# Side-chain swaps in a minibinder against a Knr4/Smi1-like protein

The target was a bacterial Knr4/Smi1-like domain-containing protein.

Target sequence: MARGEGLTRMPHHALIERMDAWLAANRADYHAALQPGVSDAALDAFEAKFSLKLPEAFRALYRWRDGQPNSSFDSLRDNRMFSALEDIADTKEMLDEMIGTDFEDPATWRRGWVPFLSNGGGSYLCVDIDAEGGGQPGQLIAFWKADEDRPVEHASVEAWLADLVASMEAGTIEFD

Starting minibinder: MRKRIKKLLEELKEALKNKDKEKVRELFRKFVRNVEFFPGEEEVKEKADELKELLKKNGLYEEYEKRFEELYKAAFKEKR

This is the structural model for those sequences.
């Protein structure tokens, strides 16, 4: 398989296009409710606010669509809702402030985590920007409010997109 | 944690007094996030109830009503 042809060709663009087509065909109401993508300026402001660099796949995802409205409980997959960038920022600001207070164990929440999927009850799937606690920068870590475990679920946003799209197209996706 | 929710409520009161609707929306989102993270606490519910009445008093509750119903389901009744 010839990867890397073309200097700027990134597989996440194709994955986002496949996801968009699948949602339009199979979950039209959910697709129509997704909010317009954010600007590069909004993404840059997020990066500046939290002193971090978002992966290119994450930026492409949010330029495509800015999550679902807060009023929706429809999940993208696995009881996780696709959070808007402003909601991510509000959540991260809150959780970062708990470090050293509500979160006494440094492994509970780390300042490098970006919580872009939410179950609505205090659990998140996060991009682990710097892998401070080990693993690969950009990996996806589950934060569970009621569980100490912080499993790595995906190697990257791109890997998560690939897994999501595969489940959509195979018809095995679970929303619960 | 209750201190963060109390501080946000005081900031919301000031934003409402100044009629700063953009700030009210921003602070409301933050307030909801904090309340959802600490579900089931009586003191937290009292603060949510107080915000509900403040929004009603200021003629803004209709704009936030759906989100408030979601908040109460998620934080104070049954989780989904």
């Amino acid at each position: 398989m010839a990867r890397g042809e073309g200097l700027t060709r990134m597989p996440h663009h194709a994955l986002i296009e496949r996801m968009d087509a699948w949602l339009a065909a199979n979950r039209a109401d959910y697709h129509a409710a997704l909010q317009p993508g954010v600007s590069d300026a909004a993404l840059d402001a997020f990066e500046a606010k939290f002193s971090l660099k978002l992966p290119e796949a994450f930026r492409a995802l949010y330029r495509w669509r800015d999550g679902q409205p807060n009023s929706s409980f429809d999940s993208l997959r696995d009881n996780r809702m696709f959070s808007a960038l402003e909601d991510i920022a509000d959540t991260k600001e809150m959780l970062d402030e708990m470090i050293g207070t509500d979160f006494e164990d440094p492994a509970t929440w780390r300042r490098g985590w970006v919580p872009f999927l939410s179950n609505g009850g205090g659990s998140y799937l996060c991009v682990d920007i710097d892998a401070e606690g080990g693993g690969q920068p950009g990996q996806l870590i589950a934060f569970w409010k009621a569980d100490e475990d912080r499993p790595v679920e995906h190697a990257s946003v791109e890997a998560w997109l690939a897994d999501l799209v595969a489940s959509m197209e195979a018809g095995t996706i679970e929303f619960d | 944690m209750r201190k963060r929710i109390k501080k946000l409520l005081e900031e919301l009161k000031e934003a409402l007094k100044n009629k700063d609707k953009e700030k009210v929306r921003e602070l409301f989102r933050k307030f909801v996030r904090n309340v959802e993270f600490f579900p089931g606490e009586e003191e937290v519910k009292e603060k949510a109830d107080e915000l509900k009445e403040l929004l009603k008093k200021n003629g803004l509750y209709e704009e936030y009503e759906k989100r408030f119903e979601e908040l109460y389901k998620a934080a104070f009744k049954e989780k989904r």

All structures and outcomes below were computed rather than measured, so they are plausible but untested.

## 1. N18K

The first swap put lysine in place of N18, in the binder's helix 1. The starting design, which served as the reference, could not be placed reliably on the target, so N18 had no assignable partners. Against the target, N18K made for an essentially unchanged binder in the prediction. The variant's placement was also uncertain, and the added positive charge was not kept.

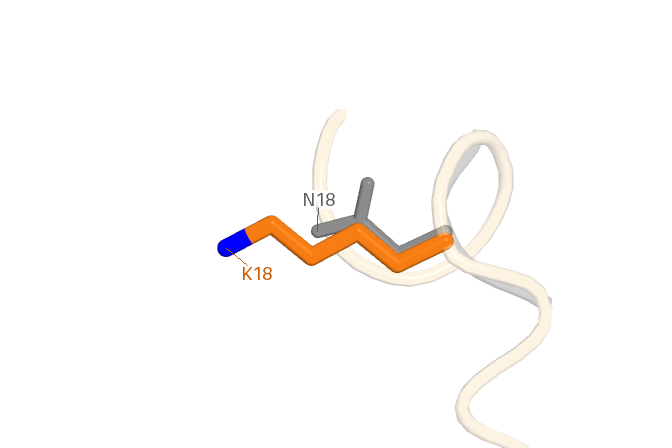
N18K, with the old binder overlaid on the new pose, the old side chain gray and the new one orange; target residues, blue in other close-ups, are too distant to appear. Only one of the repeated predictions is pictured each time, with dashes for its possible hydrogen bonds; some don't hold up in repeat predictions, and the text doesn't count them.

## 2. R29H, K30I and R33Y

This step replaced three positively charged residues in binder helix 2, whose contacts were unknown. Benchmarked against the reference, the variant ranked lower for predicted binding. No dependable pose emerged. The loss of positive charge may have mattered, but the effects of the three swaps could not be separated.

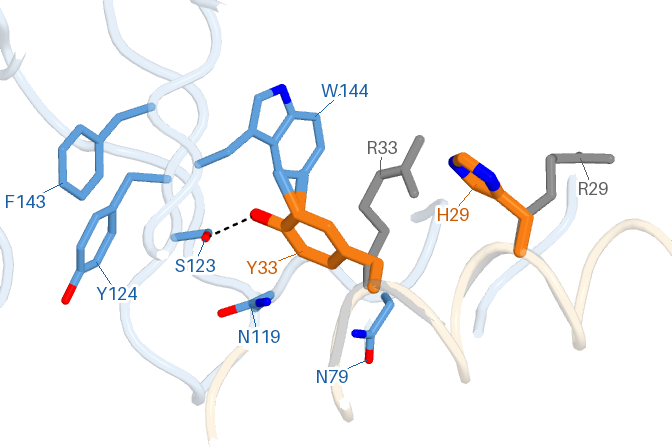
R33Y and R29H, with the old binder overlaid on the new pose, beside target N79, N119, Y124, F143 and W144.

## 3. R4H, N34A and F37D

Binder R4 in helix 1 became histidine, while N34 and F37 in helix 2 became alanine and aspartate. None had established partners. Modelled binding deteriorated after these swaps, and the binder's position stayed unresolved. Trading an aromatic ring for a short acid was the sharpest chemical change, though not necessarily the cause.

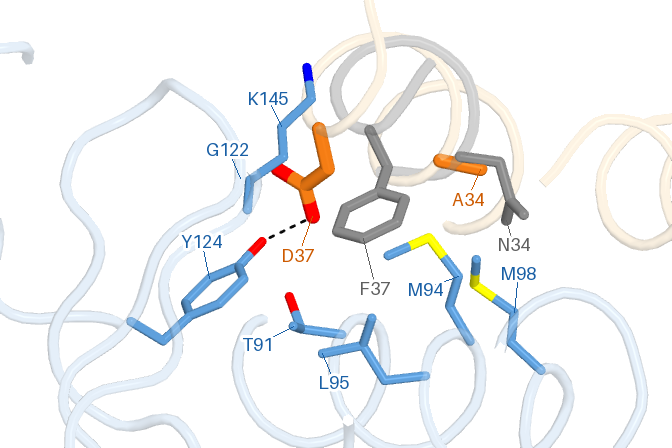
F37D and N34A with target T91, M94, L95, M98, Y124 and K145.

## 4. R29H, F38V and E70S

This step altered binder R29 and F38 in helix 2 and E70 in helix 4, all with undefined contacts. Predicted affinity declined from that of the reference. A basic group, an aromatic ring and an acid had gone at once, and there was no trustworthy pose to show which loss counted.

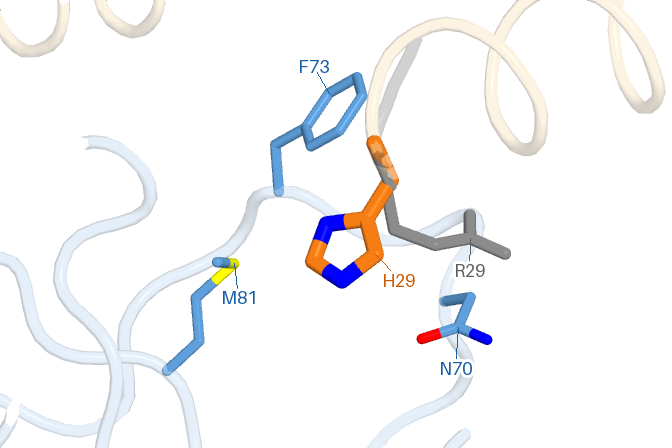
R29H, with the old binder overlaid on the new pose, beside target N70, F73 and M81.

## 5. K66Q

Binder K66, a helix 4 residue with no known partner, became glutamine, which is polar but uncharged. For K66Q, the computed binding verdict was neutral. The variant still lacked a clear placement. This particular charge appeared dispensable, but removing it offered no evident benefit, and the reference stood.

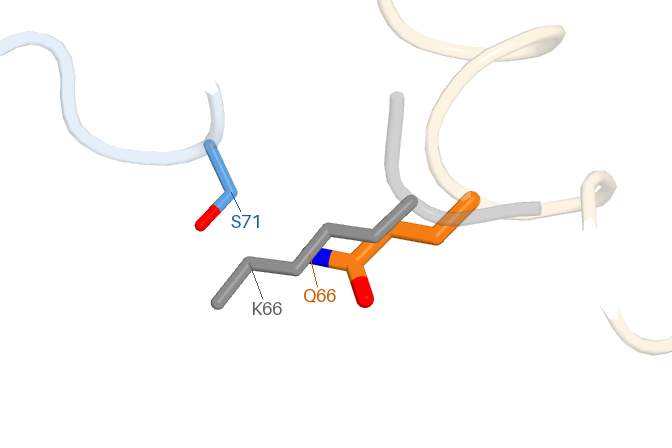
K66Q beside target S71.

## 6. F37L

Leucine replaced binder F37 in helix 2, whose surroundings on the target were still uncertain. F37L made for a worse predicted binder. No new contacts could be assigned, but the swap did isolate the position. Because leucine is also hydrophobic, the result suggested that phenylalanine's size or flat ring supplied something more.

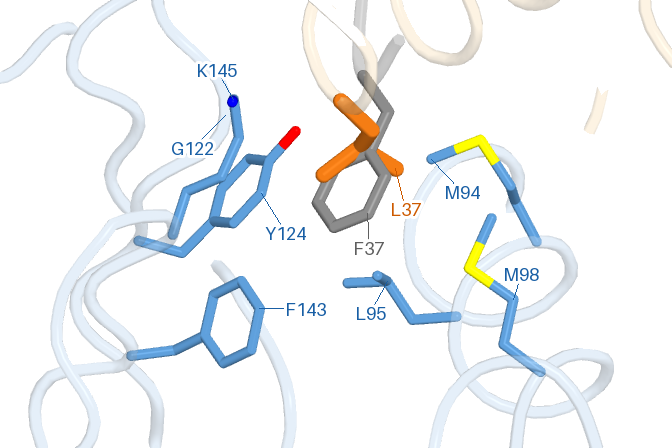
F37L among target M94, L95, M98, Y124, F143 and K145.

## 7. R4Q, N34G and F37Y

Binder R4 in helix 1 became glutamine, and N34 and F37 in helix 2 became glycine and tyrosine. Their original contacts were undetermined. Set against the reference, the variant ranked lower for modelled binding, again without a convincing pose. Glycine can destabilize a helix, and tyrosine's hydroxyl is costly to bury unpaired. Either could have contributed, as could the lost arginine.

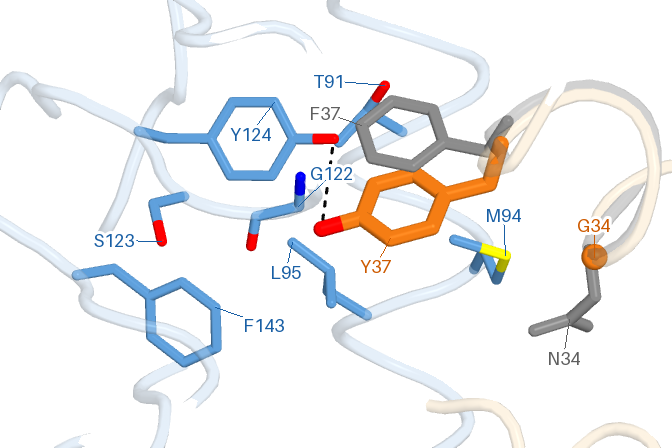
F37Y and N34G, with the old binder overlaid on the new pose, near target T91, M94, L95, Y124 and F143.

## 8. R33Y

Binder R33 in helix 2, with no partner yet assigned, became tyrosine on its own. Predicted binding of the target deteriorated. The complex remained poorly defined, but arginine's charge or reach seemed useful here. That reading also fitted step 2, which included the same swap.

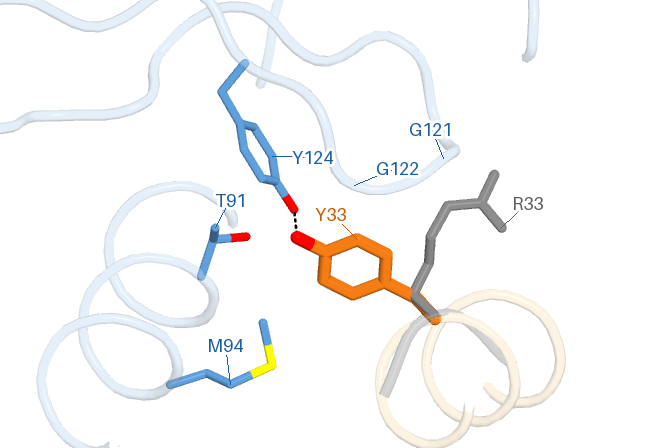
R33Y, with the old binder overlaid on the new pose, near target T91, M94, G121, G122 and Y124.

## 9. M1K, R29Y and F37L

This step changed M1, in the binder's opening loop, along with R29 and F37 in helix 2. What they had touched was unknown. Expected affinity fell below that of the reference, and no reliable pose appeared. F37L had been unfavorable alone and might have accounted for the decline. The starting design remained the reference.

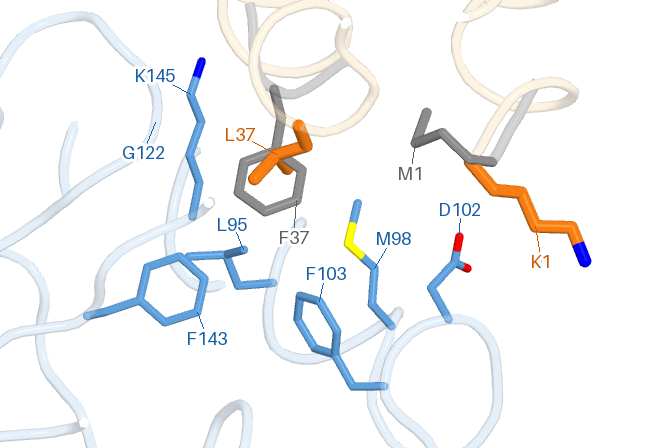
F37L and M1K with target L95, M98, D102, F103, F143 and K145.

## 10. E70F

Phenylalanine replaced binder E70, an acidic helix 4 residue without defined contacts. For E70F, the predicted binding verdict was favorable, and the variant became the reference.

The binder now took a credible pose, with F70 resting against target F73 and M81. An aromatic ring and a methionine offer a nonpolar surface that probably suited phenylalanine better than a charged glutamate, which prefers to stay in water.

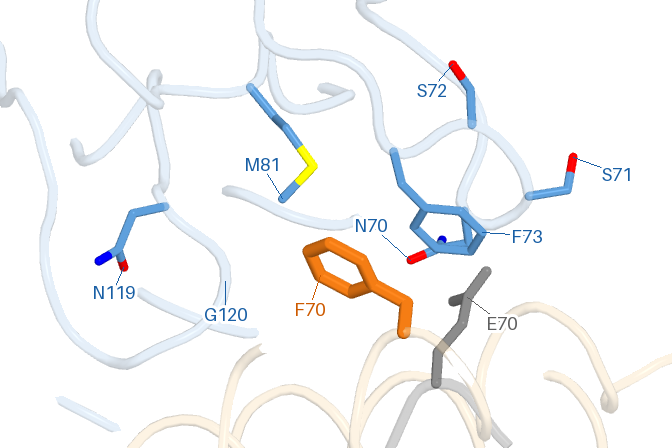
E70F with target N70, S71, F73, M81, N119 and G120.

## 11. F37S

Serine replaced binder F37 in helix 2. In the new reference, this phenylalanine nestled among target M94, L95, M98, F103, G122, Y124, F143 and K145, and its backbone hydrogen-bonded to K145. Against the target, F37S made for a far worse binder in the prediction.

The well-defined pose disappeared. Small, polar serine presumably left this largely hydrophobic pocket unfilled. A need for a bulky nonpolar ring would also fit the earlier declines of variants carrying aspartate, leucine or tyrosine here.

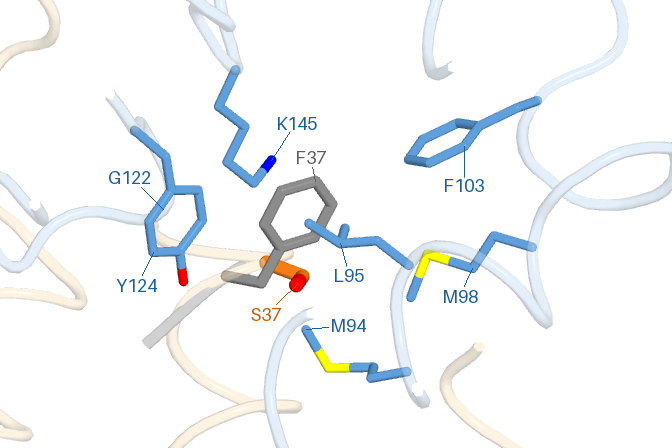
F37S among target M94, L95, M98, F103, Y124 and K145.

## 12. A75V

Binder A75 in helix 4, which had no persistent contact with the target, became valine. Compared with the reference, the A75V variant ranked higher for computed binding and was carried forward.

V75 only grazed target G120, while binder F70 lost its contact with target M81. The larger side chain may have adjusted how helix 4 sat, but these contacts did not clearly explain the gain.

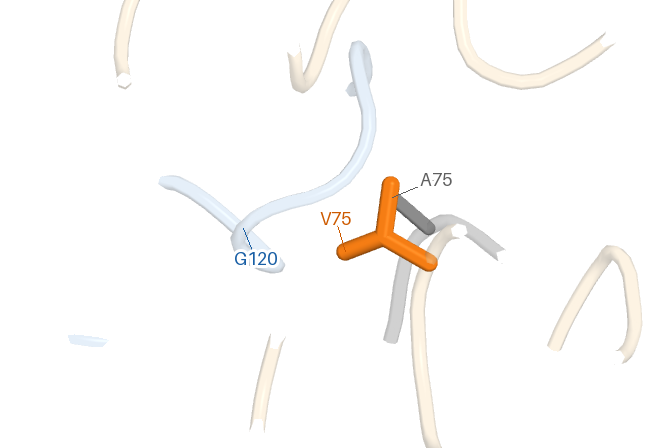
A75V beside target G120.

## 13. N34H

Histidine replaced binder N34, which lay in helix 2 against target M94. Modelled binding after N34H remained comparable, so the reference stayed.

H34 kept the M94 contact. Elsewhere, binder R4 gained a salt bridge to target D102, and binder R33 stopped packing against target D87. These changes may have offset each other or simply mattered little.

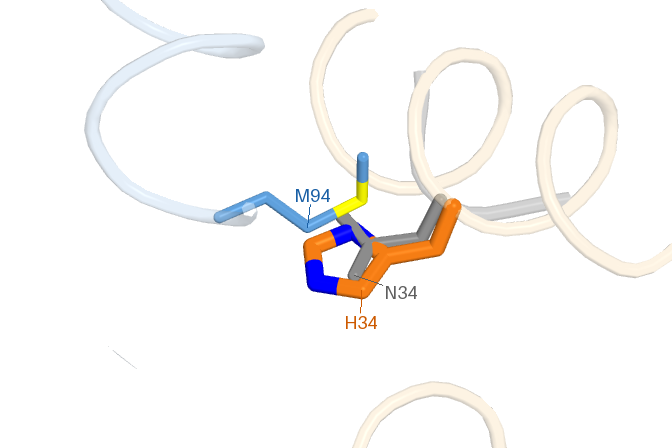
N34H beside target M94.

## 14. E11K, F38A and P39G

Of the binder residues swapped here, E11 in helix 1 had no lasting target contact, F38 in helix 2 leaned on target M98, and P39 in the following loop brushed target K145. Predicted affinity showed a decline from the reference.

K11 found no stable partner, and A38 and G39 only skimmed target K145. Binder R33 also lost its packing against target D87 and D90. Taking the ring away from M98 was a plausible cause, although no variant tested F38A alone.

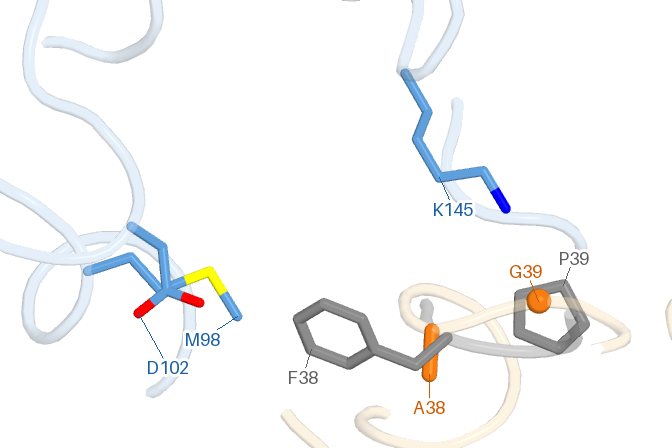
F38A and P39G with target M98, D102 and K145.

## 15. N34H, P39G and A74E

This step combined two earlier binder swaps with A74E in helix 4. Beforehand, N34 touched target M94, P39 lightly met target K145, and A74 had no consistent partner. For the combination, the computed binding verdict was strongly favorable, and all three swaps entered the reference.

H34 and G39 had the same partners as their predecessors, and E74 made no regular contact. Binder F70 regained target M81, while binder F37 lost target G122. Such modest shifts did not explain so large a gain. N34H had been neutral alone, and P39G had appeared in a losing variant. A more flexible loop, the new charge or cooperation among the swaps might have helped, but none could take sole credit.

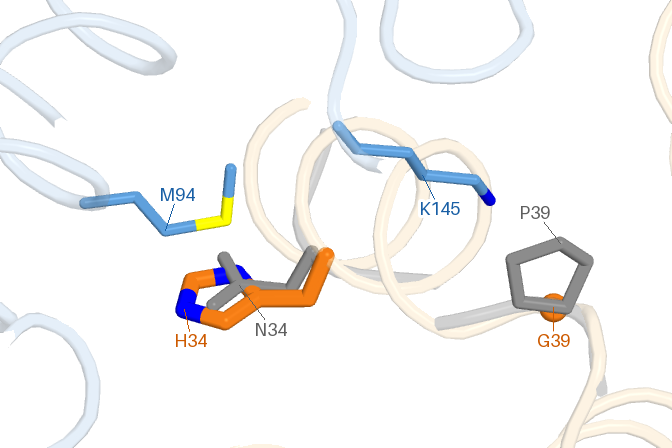
N34H and P39G with target M94 and K145.

## 16. L12F, H34F and F70E

Binder L12 in helix 1 had no sustained target contact, and H34 in helix 2 met target M94. Both became phenylalanine, while binder F70, which covered target F73, M81 and G120, reverted to glutamate. Together the swaps made for a much worse predicted binder.

F12 did not engage the target, and F34 still met M94. E70 retained only target F73, and binder R67 lost a hydrogen bond to target N70. Given step 10, losing the ring at position 70 was the likeliest cause, though the other swaps may have added to it.

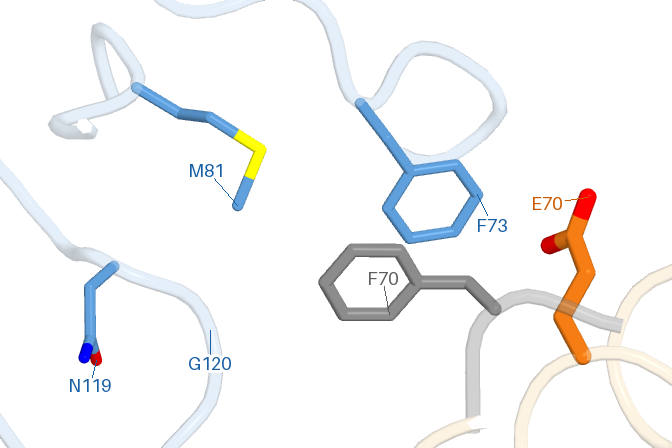
F70E with target F73, M81, N119 and G120.

## 17. Y61F

This swap removed the hydroxyl from binder Y61, a helix 4 residue with no enduring target contact. Benchmarked against the reference, Y61F ranked about equally for predicted binding and was not kept. F61 likewise stayed out of the interface, which probably explained why the hydroxyl mattered so little.

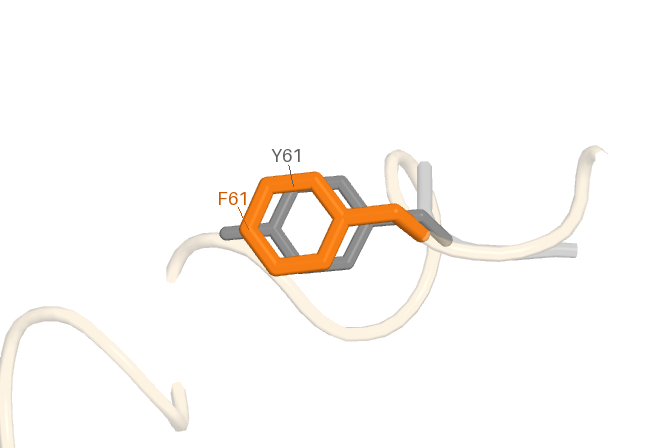
Y61F, with no target residue near enough to be drawn.

## 18. F37E

Glutamate replaced binder F37, the helix 2 residue seated among target M94, L95, M98, F103, Y124, F143 and K145. Modelled binding after F37E deteriorated, and the reference was retained.

E37 reached only target M94, L95 and G122, losing the aromatic partners and the backbone hydrogen bond to K145. Binder R4 gained a hydrogen bond to target T101, and binder E36 met target G121. Binder R33 traded contacts with target N70 and D90 for M94, and binder F70 left target M81. The new contacts apparently could not make up for putting an acid into a hydrophobic pocket.

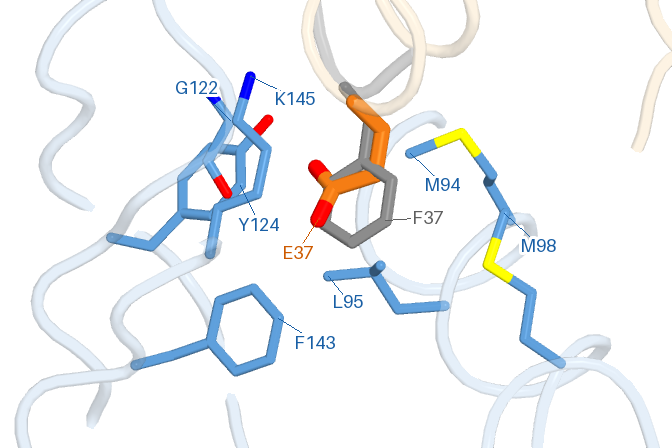
F37E among target M94, L95, M98, G122, Y124, F143 and K145.

## The final design and what the target wants

The best design was the reference set in step 15, carrying N34H, P39G, E70F, A74E and A75V. It ranked far above the start for predicted binding, and its interface was modelled with confidence.

Final sequence: MRKRIKKLLEELKEALKNKDKEKVRELFRKFVRHVEFFGGEEEVKEKADELKELLKKNGLYEEYEKRFEFLYKEVFKEKR

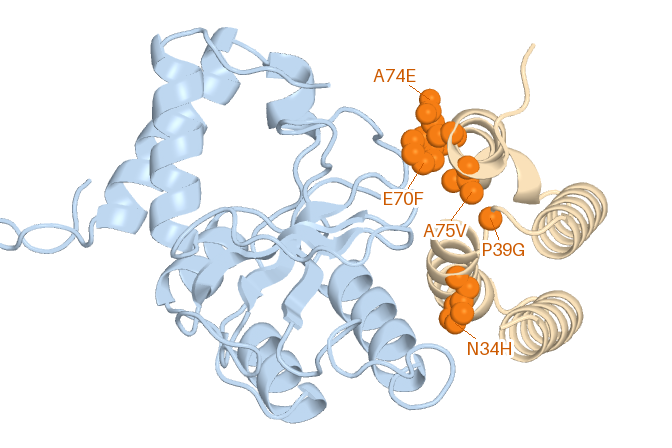
The whole final complex, with the target pale blue, the binder pale orange and side chains that differ from the start as orange spheres.

The predictions favored two aromatic anchors on the binder. F37 filled the target pocket lined by M94, L95, M98, F103, Y124 and F143, with a backbone hydrogen bond to K145. F70 covered a separate target patch at F73, M81 and G120. Around these anchors, binder H34 and F38 lay against target M94 and M98 respectively, and binder E36 met target G120. Binder R67 hydrogen-bonded to target N70 and rested on F73.

The favored design also set long, basic side chains against the target's acidic helix surface. Binder R29 formed salt bridges with target E86 and D90, binder K30 with target D90 and E93, and binder R33 with target D87. Every variant that replaced any of these fared worse, although only R33 was tested alone.

Valine was preferred to alanine at binder position 75, and H34, G39 and E74 were favored as a set, for reasons the contacts left unclear. The swaps tried at positions 18, 61 and 66 made little difference. The predictions argued against removing the positive charges at 29, 30 and 33 and, more tentatively, against shrinking F38. They argued most clearly against glutamate at position 70 and against a smaller, polar or acidic side chain at position 37.